The target is a VCBS repeat-containing protein from Flavobacteriaceae.

Target sequence: MKALNSKEEFGEEELNICKEQSENGIIFETCLKQYDLFSLKSPTGDTLYKNDNNPSEYLLTDFNEDGYLDIELHFMTNVPGVNELLIFDPELKSFTEIENFSNFPSSLKINGTDLFYSYHRSGCADANWDSDLFYLKENKAIKIGNIHTIECDNENDNGIYIYKVNGENKKQIKLIQIEKKDFDNKWDFIEKYWTENYKEFK

Starting minibinder: SRFPGFDLDELARYASDDYDDFGDQRDYQKAMNRLIKELAKDPELKRELREIQRKYRKGGPGVYRDVVDLARQ

This is the structural model for those sequences.
């Protein structure tokens, strides 16, 4: 990997770390000044994207498993895995930002599908939590399902609530009483539930 | 204070694990990111930021508390 310095940032007190990224035979330049600025440039040197919200690192990963590397920006946050995402679109021969991706922390793909699910804690340390089911369309993540768990309220409100989601509207389709849950590992439950049931939400 | 553009007491409140309104996280994250950017201008504080990042890898409870504590040193 060849380190490149951008002329725009060369005059600052610290040099930017730049890399070349080849996608579909097209060479892009990604540069990071840690805790300051991320930039993406076209082969002609045009700035395609800037993020000045102080990313701490970035990762090249095939997020949607289409065979092209995407760009995932990482940040120092109290909620793990609050990231920003640029998807390579081979039709456009360029990257598209998923503008609301930070609303879906710690996202994982459901194998063999175009669906993803997220996780974040929702209070009472991590006893209350949410997992959202979503897909990517154009420049947005579209939520279609939600697991909402309340374990640290009163007994009448506690439960694992499962919703179908359409825009701002939620329809409860299942409630699992906390005392009837049969798992100790919420990660296994989340993965199993979405993997087995995602078709009900499409 | 060492960082006069920041209300460190208010930022410490955002750093609490009691904060559970995910919808407000974007503005909360933006305020902390401005502090982190300011800290990173000092090479020694930037090294300390990297140590905090290593401790918490992908983020987690305590990141913002440690950042605010660093700013208060």
């Amino acid at each position: 990997m060849k380190a490149l310095n951008s002329k725009e940032e060369f005059g600052e007190e610290e040099l930017n770390i730049c890399k070349e990224q080849s996608e579909n035979g097209i060479i892009f330049e990604t540069c990071l000044k840690q805790y300051d600025l991320f930039s993406l440039k076209s082969p002609t040197g045009d700035t395609l994207y800037k993020n000045d919200n102080n990313p701490s690192e970035y990762l090249l990963t095939d997020f949607n498993e289409d065979g092209y590397l995407d760009i995932e920006l990482h940040f120092m946050t109290n909620v793990p895995g609050v990231n920003e995402l640029l998807i390579f679109d081979p039709e456009l021969k360029s990257f598209t930002e998923i503008e609301n991706f930070s609303n879906f922390p710690s996202s994982l793909k459901i194998n063999g599908t175009d669906l993803f699910y997220s996780y974040h804690r929702s209070g009472c340390a991590d006893a209350n939590w949410d997992s959202d089911l979503f897909y990517l369309k154009e420049n947005k993540a579209i939520k279609i399902g939600n697991i909402h768990t309340i374990e640290c309220d009163n007994e009448n409100d506690n439960g694992i609530y499962i919703y179908k989601v359409n825009g701002e509207n939620k329809k409860q389709i299942k409630l699992i009483q906390i005392e009837k849950k049969d798992f100790d590992n919420k990660w296994d439950f989340i993965e199993k539930y979405w993997t087995e049931n995602y078709k009900e939400f499409k | 204070s060492r960082f006069p553009g920041f209300d460190l007491d208010e930022l410490a409140r955002y750093a609490s694990d009691d904060y559970d309104d995910f919808g407000d996280q974007r503005d909360y994250q933006k305020a902390m990111n401005r502090l982190i950017k300011e800290l990173a201008k000092d090479p020694e504080l930037k090294r300390e930021l990297r140590e905090i990042q290593r401790k918490y890898r992908k983020g987690g409870p305590g990141v913002y508390r440690d950042v605010v504590d660093l700013a208060r040193q």

All structures and binding effects here are computed, and none has been measured.

## Mutant 1: L49E

The binder's L49, in helix 3, packs against the target's Y35. With L49E, the design ranks far worse than the starting sequence, and no reliable pose emerges. Putting a charged carboxylate where leucine covered an aromatic ring is probably costly, so the starting design remains the current lead.

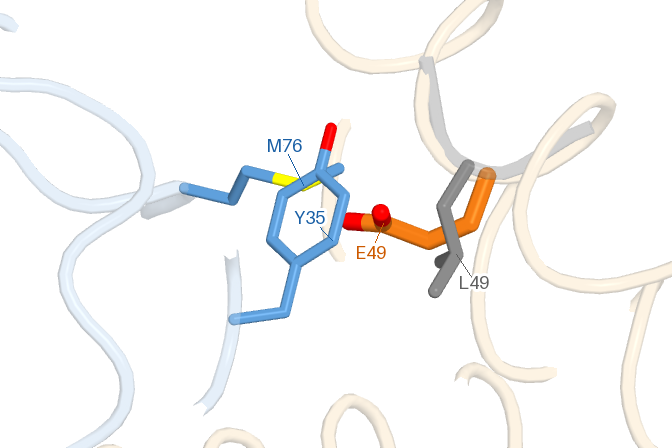
L49E laid onto the earlier pose near Y35 and M76, with the old side chain gray, the new one orange and target residues blue. In every panel, a dashed line is a polar contact in that particular model; the discussion ignores those that don't recur across predictions.

## Mutant 2: Y64F

Y64F removes a hydroxyl in helix 4, where the tyrosine packs on target T77 and N78 and its backbone hydrogen-bonds to N78. The ranking hardly moves. Phenylalanine makes the same contacts while others shift nearby, suggesting that the hydroxyl is dispensable.

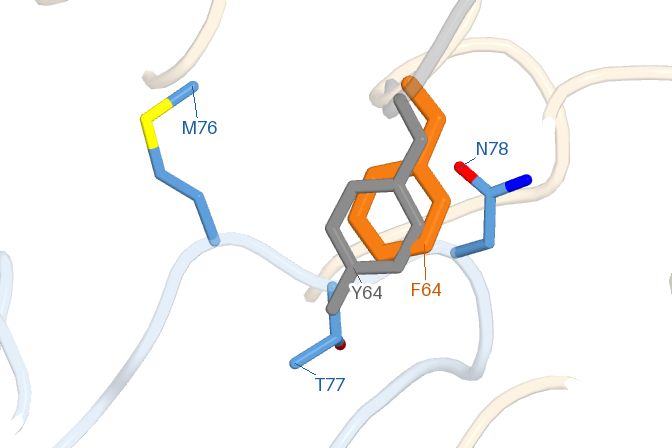
Y64F beside target M76, T77 and N78.

## Mutant 3: Q53M

Q53M replaces a helix 3 glutamine that hydrogen-bonds to target Q34 and Y35 and packs on M76. Predicted binding is far weaker. Methionine keeps only packing on Y35, and the binder's I36, A40 and K46 all lose their hold on that ring. This wider disturbance may matter more than the missing hydrogen bonds.

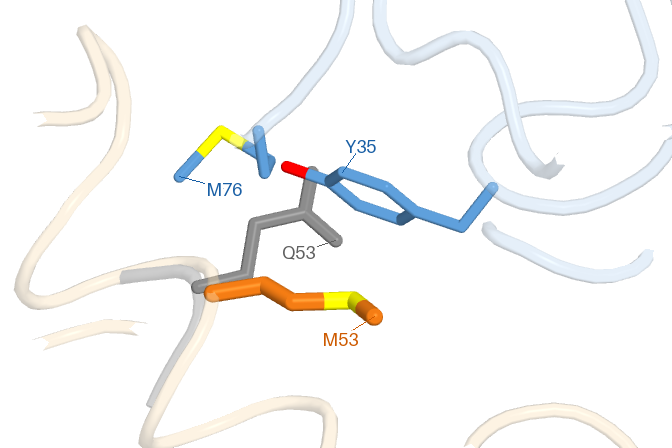
Q53M near target Y35 and M76, with the old binder laid onto the new pose.

## Mutant 4: N33M and K37N

Both mutations fall in helix 2. The binder's N33 packs and hydrogen-bonds at target N53 and N54, while its K37 forms a salt bridge with target D36 and packs on N54. The pair ranks far worse. Methionine retains only packing on N53, and the new asparagine scarcely reaches the target. Losing these polar links is the likely cause, though the two effects cannot be separated.

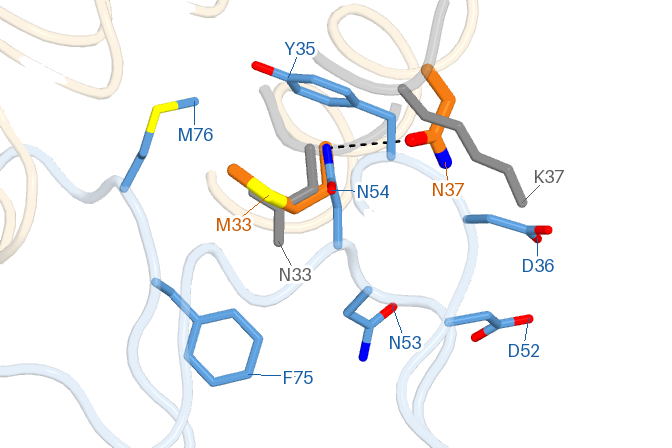
N33M and K37N with target D36, D52, N53, N54 and surrounding residues.

## Mutant 5: V63M and Y64F

Here V63M joins Y64F in helix 4. The valine packs on target M76 and T77, the tyrosine on T77 and N78, and both backbones bond to N78. This mutant ranks about level with the current lead. Those contacts survive and F64 also reaches M76, so the patch seems to accept different hydrophobic shapes.

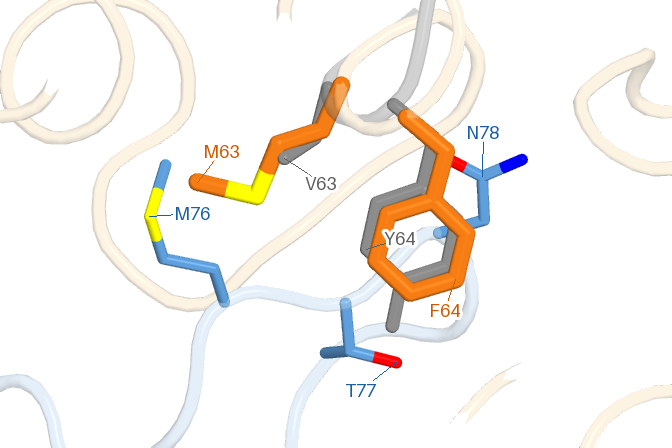
V63M and Y64F against target M76, T77 and N78.

## Mutant 6: L49R and V63Y

L49R changes the leucine on target Y35, and V63Y the valine on target M76 and T77. The design is predicted to bind much more weakly. Y63 preserves the valine's contacts, but R49 only grazes target E14, and the binder's I36, A40 and K46 come away from Y35. Given L49E, a charge at position 49 is the likelier culprit, although it is not isolated here.

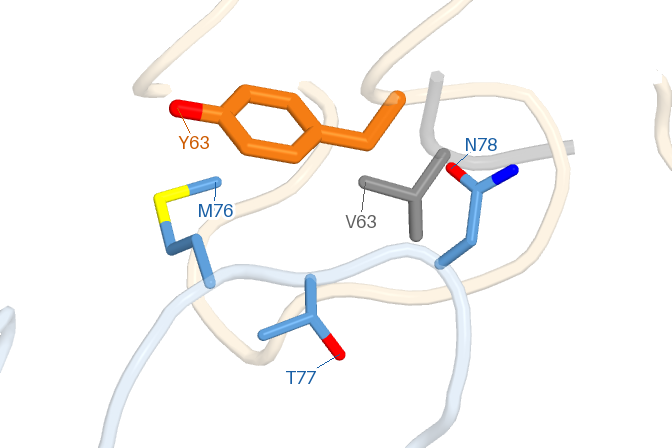
V63Y next to target M76, T77 and N78.

## Mutant 7: M32I and V63F

M32I alters a helix 2 residue with no consistent target contact, and V63F the valine lying on target M76 and T77. Together they rank better, and both are carried forward in the current lead.

F63 keeps that packing and the backbone bond to N78, I32 still makes no lasting contact, and the binder's A15 and K58 lose backbone bonds to the target. The contacts therefore don't explain the gain. A ring might cover the patch more fully, or isoleucine might settle the binder's fold, but neither mutation can be credited alone.

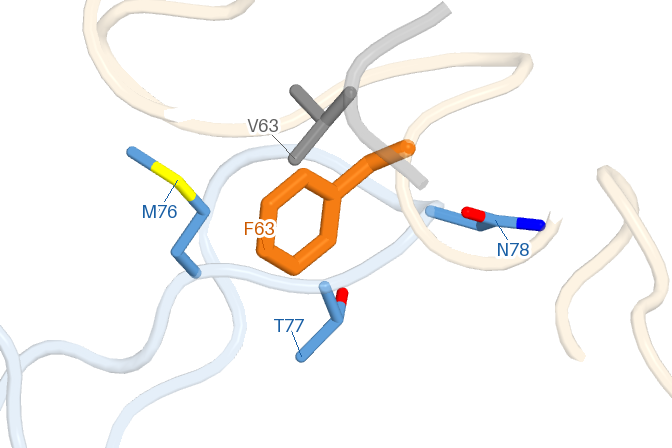
V63F at target M76, T77 and N78.

## Mutant 8: D17N and F63Y

D17N neutralizes a loop residue that has no stable target contact in the current lead. F63Y adds a hydroxyl to the ring on target M76 and T77. Predicted binding is essentially unchanged. N17 just brushes target R121, and Y63 reproduces the phenylalanine's contacts. Tyrosine appears acceptable here, which further implicates L49R in mutant 6.

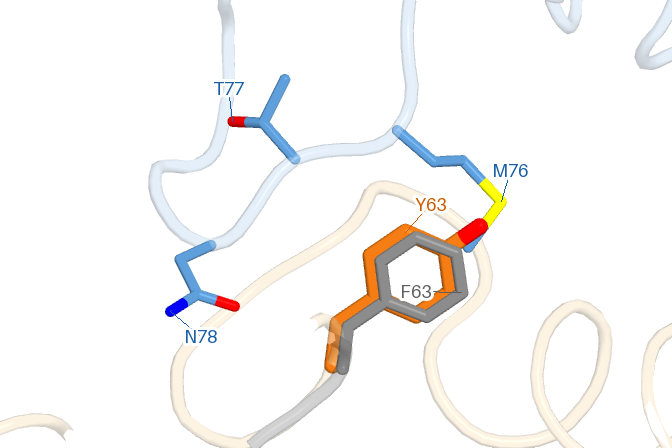
F63Y alongside target M76, T77 and N78.

## Mutant 9: Y64S

Y64S removes the ring that rests on target T77 and N78. The mutant ranks worse. Serine keeps the backbone bond to N78 and adds a side-chain hydrogen bond to it, but the packing is gone. Since phenylalanine is tolerated, the ring's surface is probably worth more than the new bond.

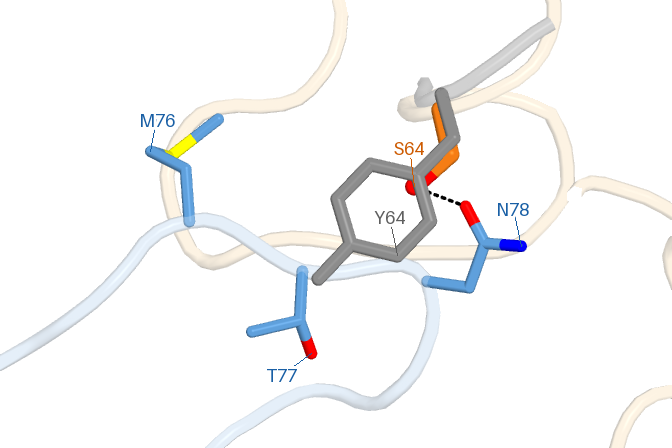
Y64S facing target M76, T77 and N78.

## Mutant 10: K30R

The binder's K30, in helix 2, makes only glancing contact with target N53. K30R leaves the ranking about where it was. Arginine forms a salt bridge with target D52, but an exposed ion pair competes with water and may yield little net benefit.

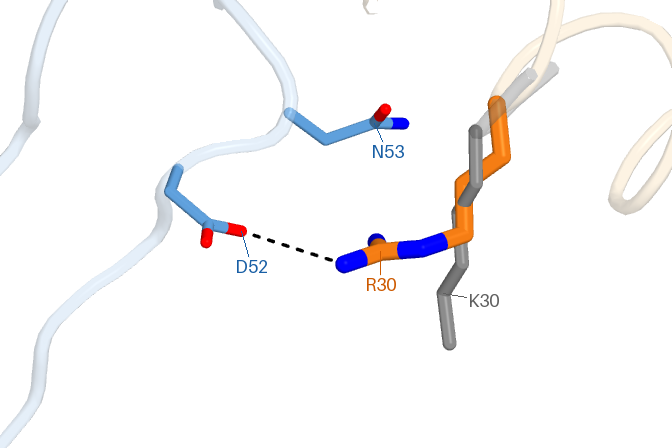
K30R near target D52 and N53.

## Mutant 11: D18L and K58V

These are both loop mutations: D18 has no regular target contact, and K58 skims target P80 and G81. No real change in binding is predicted. The backbones of binder L18 and D20 gain bonds to target N78 and G123, respectively, while V58 stays marginal. Neither new hydrophobic side chain finds much to pack on, which may explain the result.

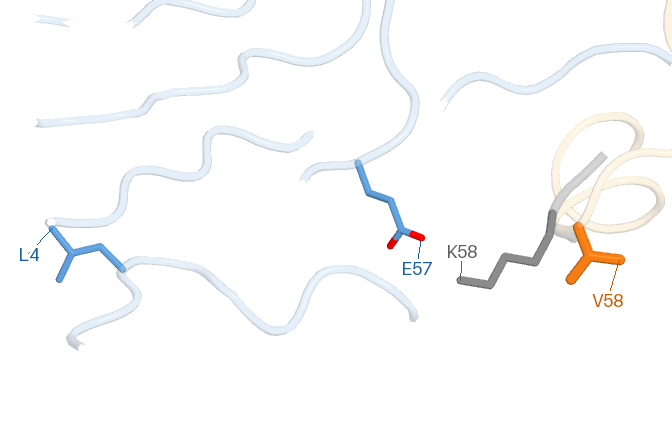
K58V with target L4 and E57.

## Mutant 12: A15T

A15T enlarges a helix 1 residue that now lies only lightly against target N78. It ranks much the same as the current lead. Threonine is just as peripheral, and the binder's K37 picks up a salt bridge with target D36 without evident benefit.

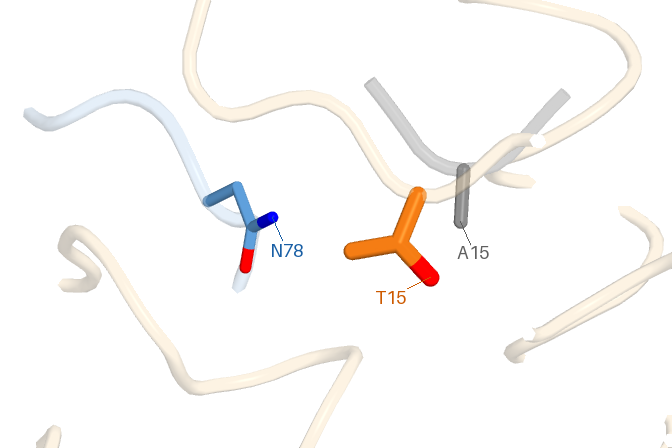
A15T beside target N78.

## Mutant 13: Q53R

In the current lead, Q53 hydrogen-bonds to target Y35 and packs on M76. Swapping it through Q53R makes little difference to predicted binding. Arginine packs on both residues and forms a salt bridge with target E13, plausibly making up for the lost hydrogen bond.

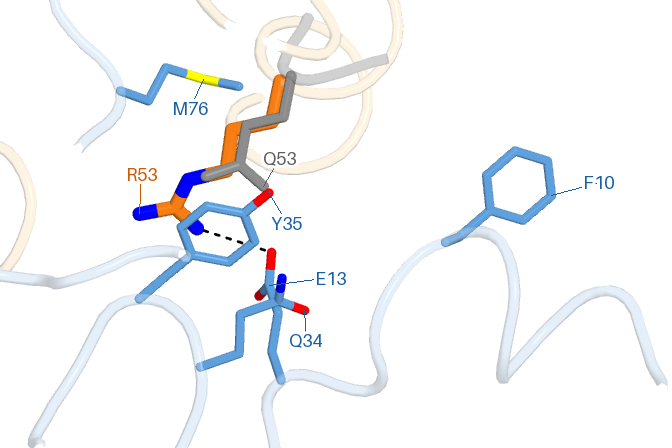
Q53R among target F10, E13, Q34, Y35 and M76.

## Mutant 14: R50D and Q53V

R50D reverses a helix 3 charge loosely touching target E12, E13, E14 and Y35. Q53V shortens the glutamine that contacts Y35 and M76. The ranking holds roughly steady.

D50 now hydrogen-bonds to Y35 and packs on it, V53 packs on Y35 and M76, and the binder's K46 loses its salt bridge with E14. Glutamine is evidently not essential at 53, although D50 may be compensating. Q53M was tried on the starting design, so it is not an exact comparison.

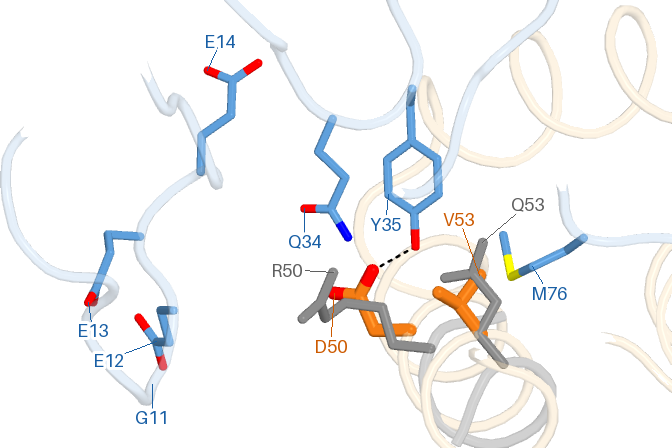
R50D and Q53V near target E12, E13, E14, Y35 and M76.

## Mutant 15: R54K

R54K keeps the positive charge on a helix 3 residue that packs against target G11. The design ranks neither better nor worse. Lysine trades that packing for a salt bridge with target E12, so either basic residue seems to suit this acidic stretch.

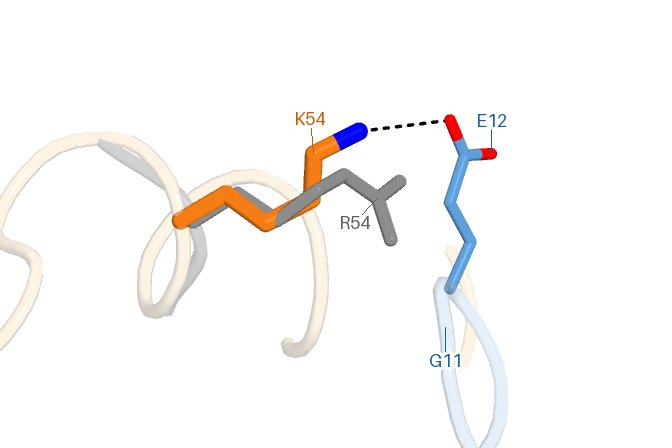
R54K by target G11 and E12.

## Mutant 16: G59R

The binder's G59 sits in the loop before helix 4, in faint contact with target M76, T77 and P80. G59R ranks far worse, and the complex cannot be modelled with confidence. There may be no room for arginine, or the loop may need a backbone shape that favors glycine. Either could disrupt the neighboring G60, whose backbone bonds to target T77.

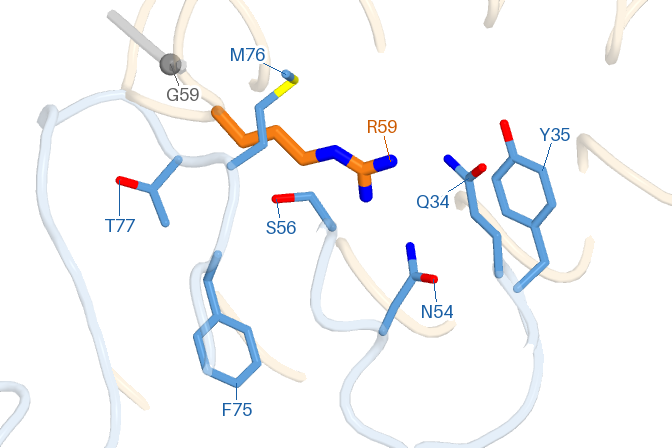
G59R laid onto the earlier pose, near target Y35, F75, M76 and T77.

## Mutant 17: I36Q

I36Q puts a polar side chain in place of the helix 2 isoleucine that packs on target Y35. It is predicted to bind more tightly, and the mutation is kept. Q36 packs on target N54 instead, while the binder's K37 gains packing on N54 and a salt bridge with target D36. Glutamine probably suits this polar edge better. That salt bridge also appears in mutants 12 and 13 without a gain, so it is unlikely to be the whole explanation.

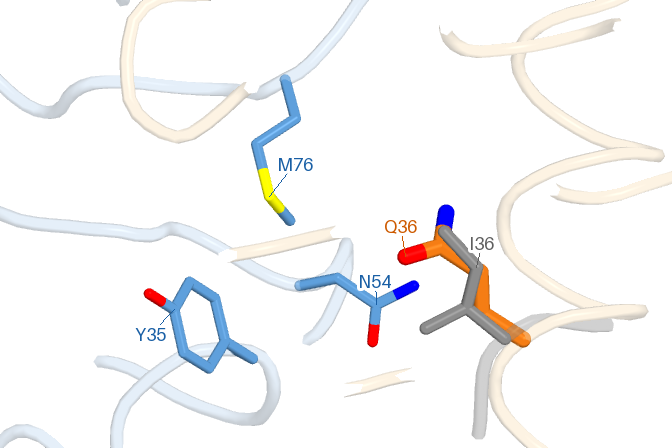
I36Q with target Y35, N54 and M76.

## What the target wants

The best design overall carries M32I, I36Q and V63F. It ranks far better than the start and has a confidently predicted interface.

Final sequence: SRFPGFDLDELARYASDDYDDFGDQRDYQKAINRLQKELAKDPELKRELREIQRKYRKGGPGFYRDVVDLARQ

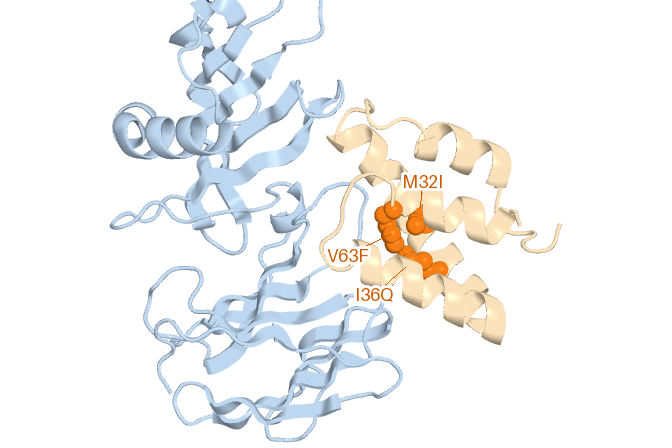
The final complex, with the target pale blue, the binder pale orange and side chains that differ from the start as orange spheres.

The predictions favor hydrophobic cover over target M76, T77 and N78. Binder position 64 does better with an aromatic ring than with serine, and 63 accepts several nonpolar or aromatic residues, with phenylalanine in the best design. Both backbones bond to N78, and the nearby G59 is best left as glycine.

Near target Y35, the predictions favor keeping L49 and avoiding charge there, even though this leucine is not among the final model's main contacts. Position 53 accepts glutamine, arginine or, alongside R50D, valine, whereas methionine fares badly in the starting design. Toward target D36, N53 and N54, the preferred binder residues are polar: N33, Q36 and a positive K37.

In the final model, the binder's F22 also packs into a largely hydrophobic patch around target V79 and P105, with Y19 on G123 to A125 and R26 bonded to S102, though none of these is tested by mutation. Basic binder residues at 46, 50, 54, 57 and 58 pair with target glutamates. Even so, the new surface salt bridges from K30R, Q53R and R54K bring no predicted gain, so preserving the packing and the helix 2 polar contacts looks more useful than adding ion pairs.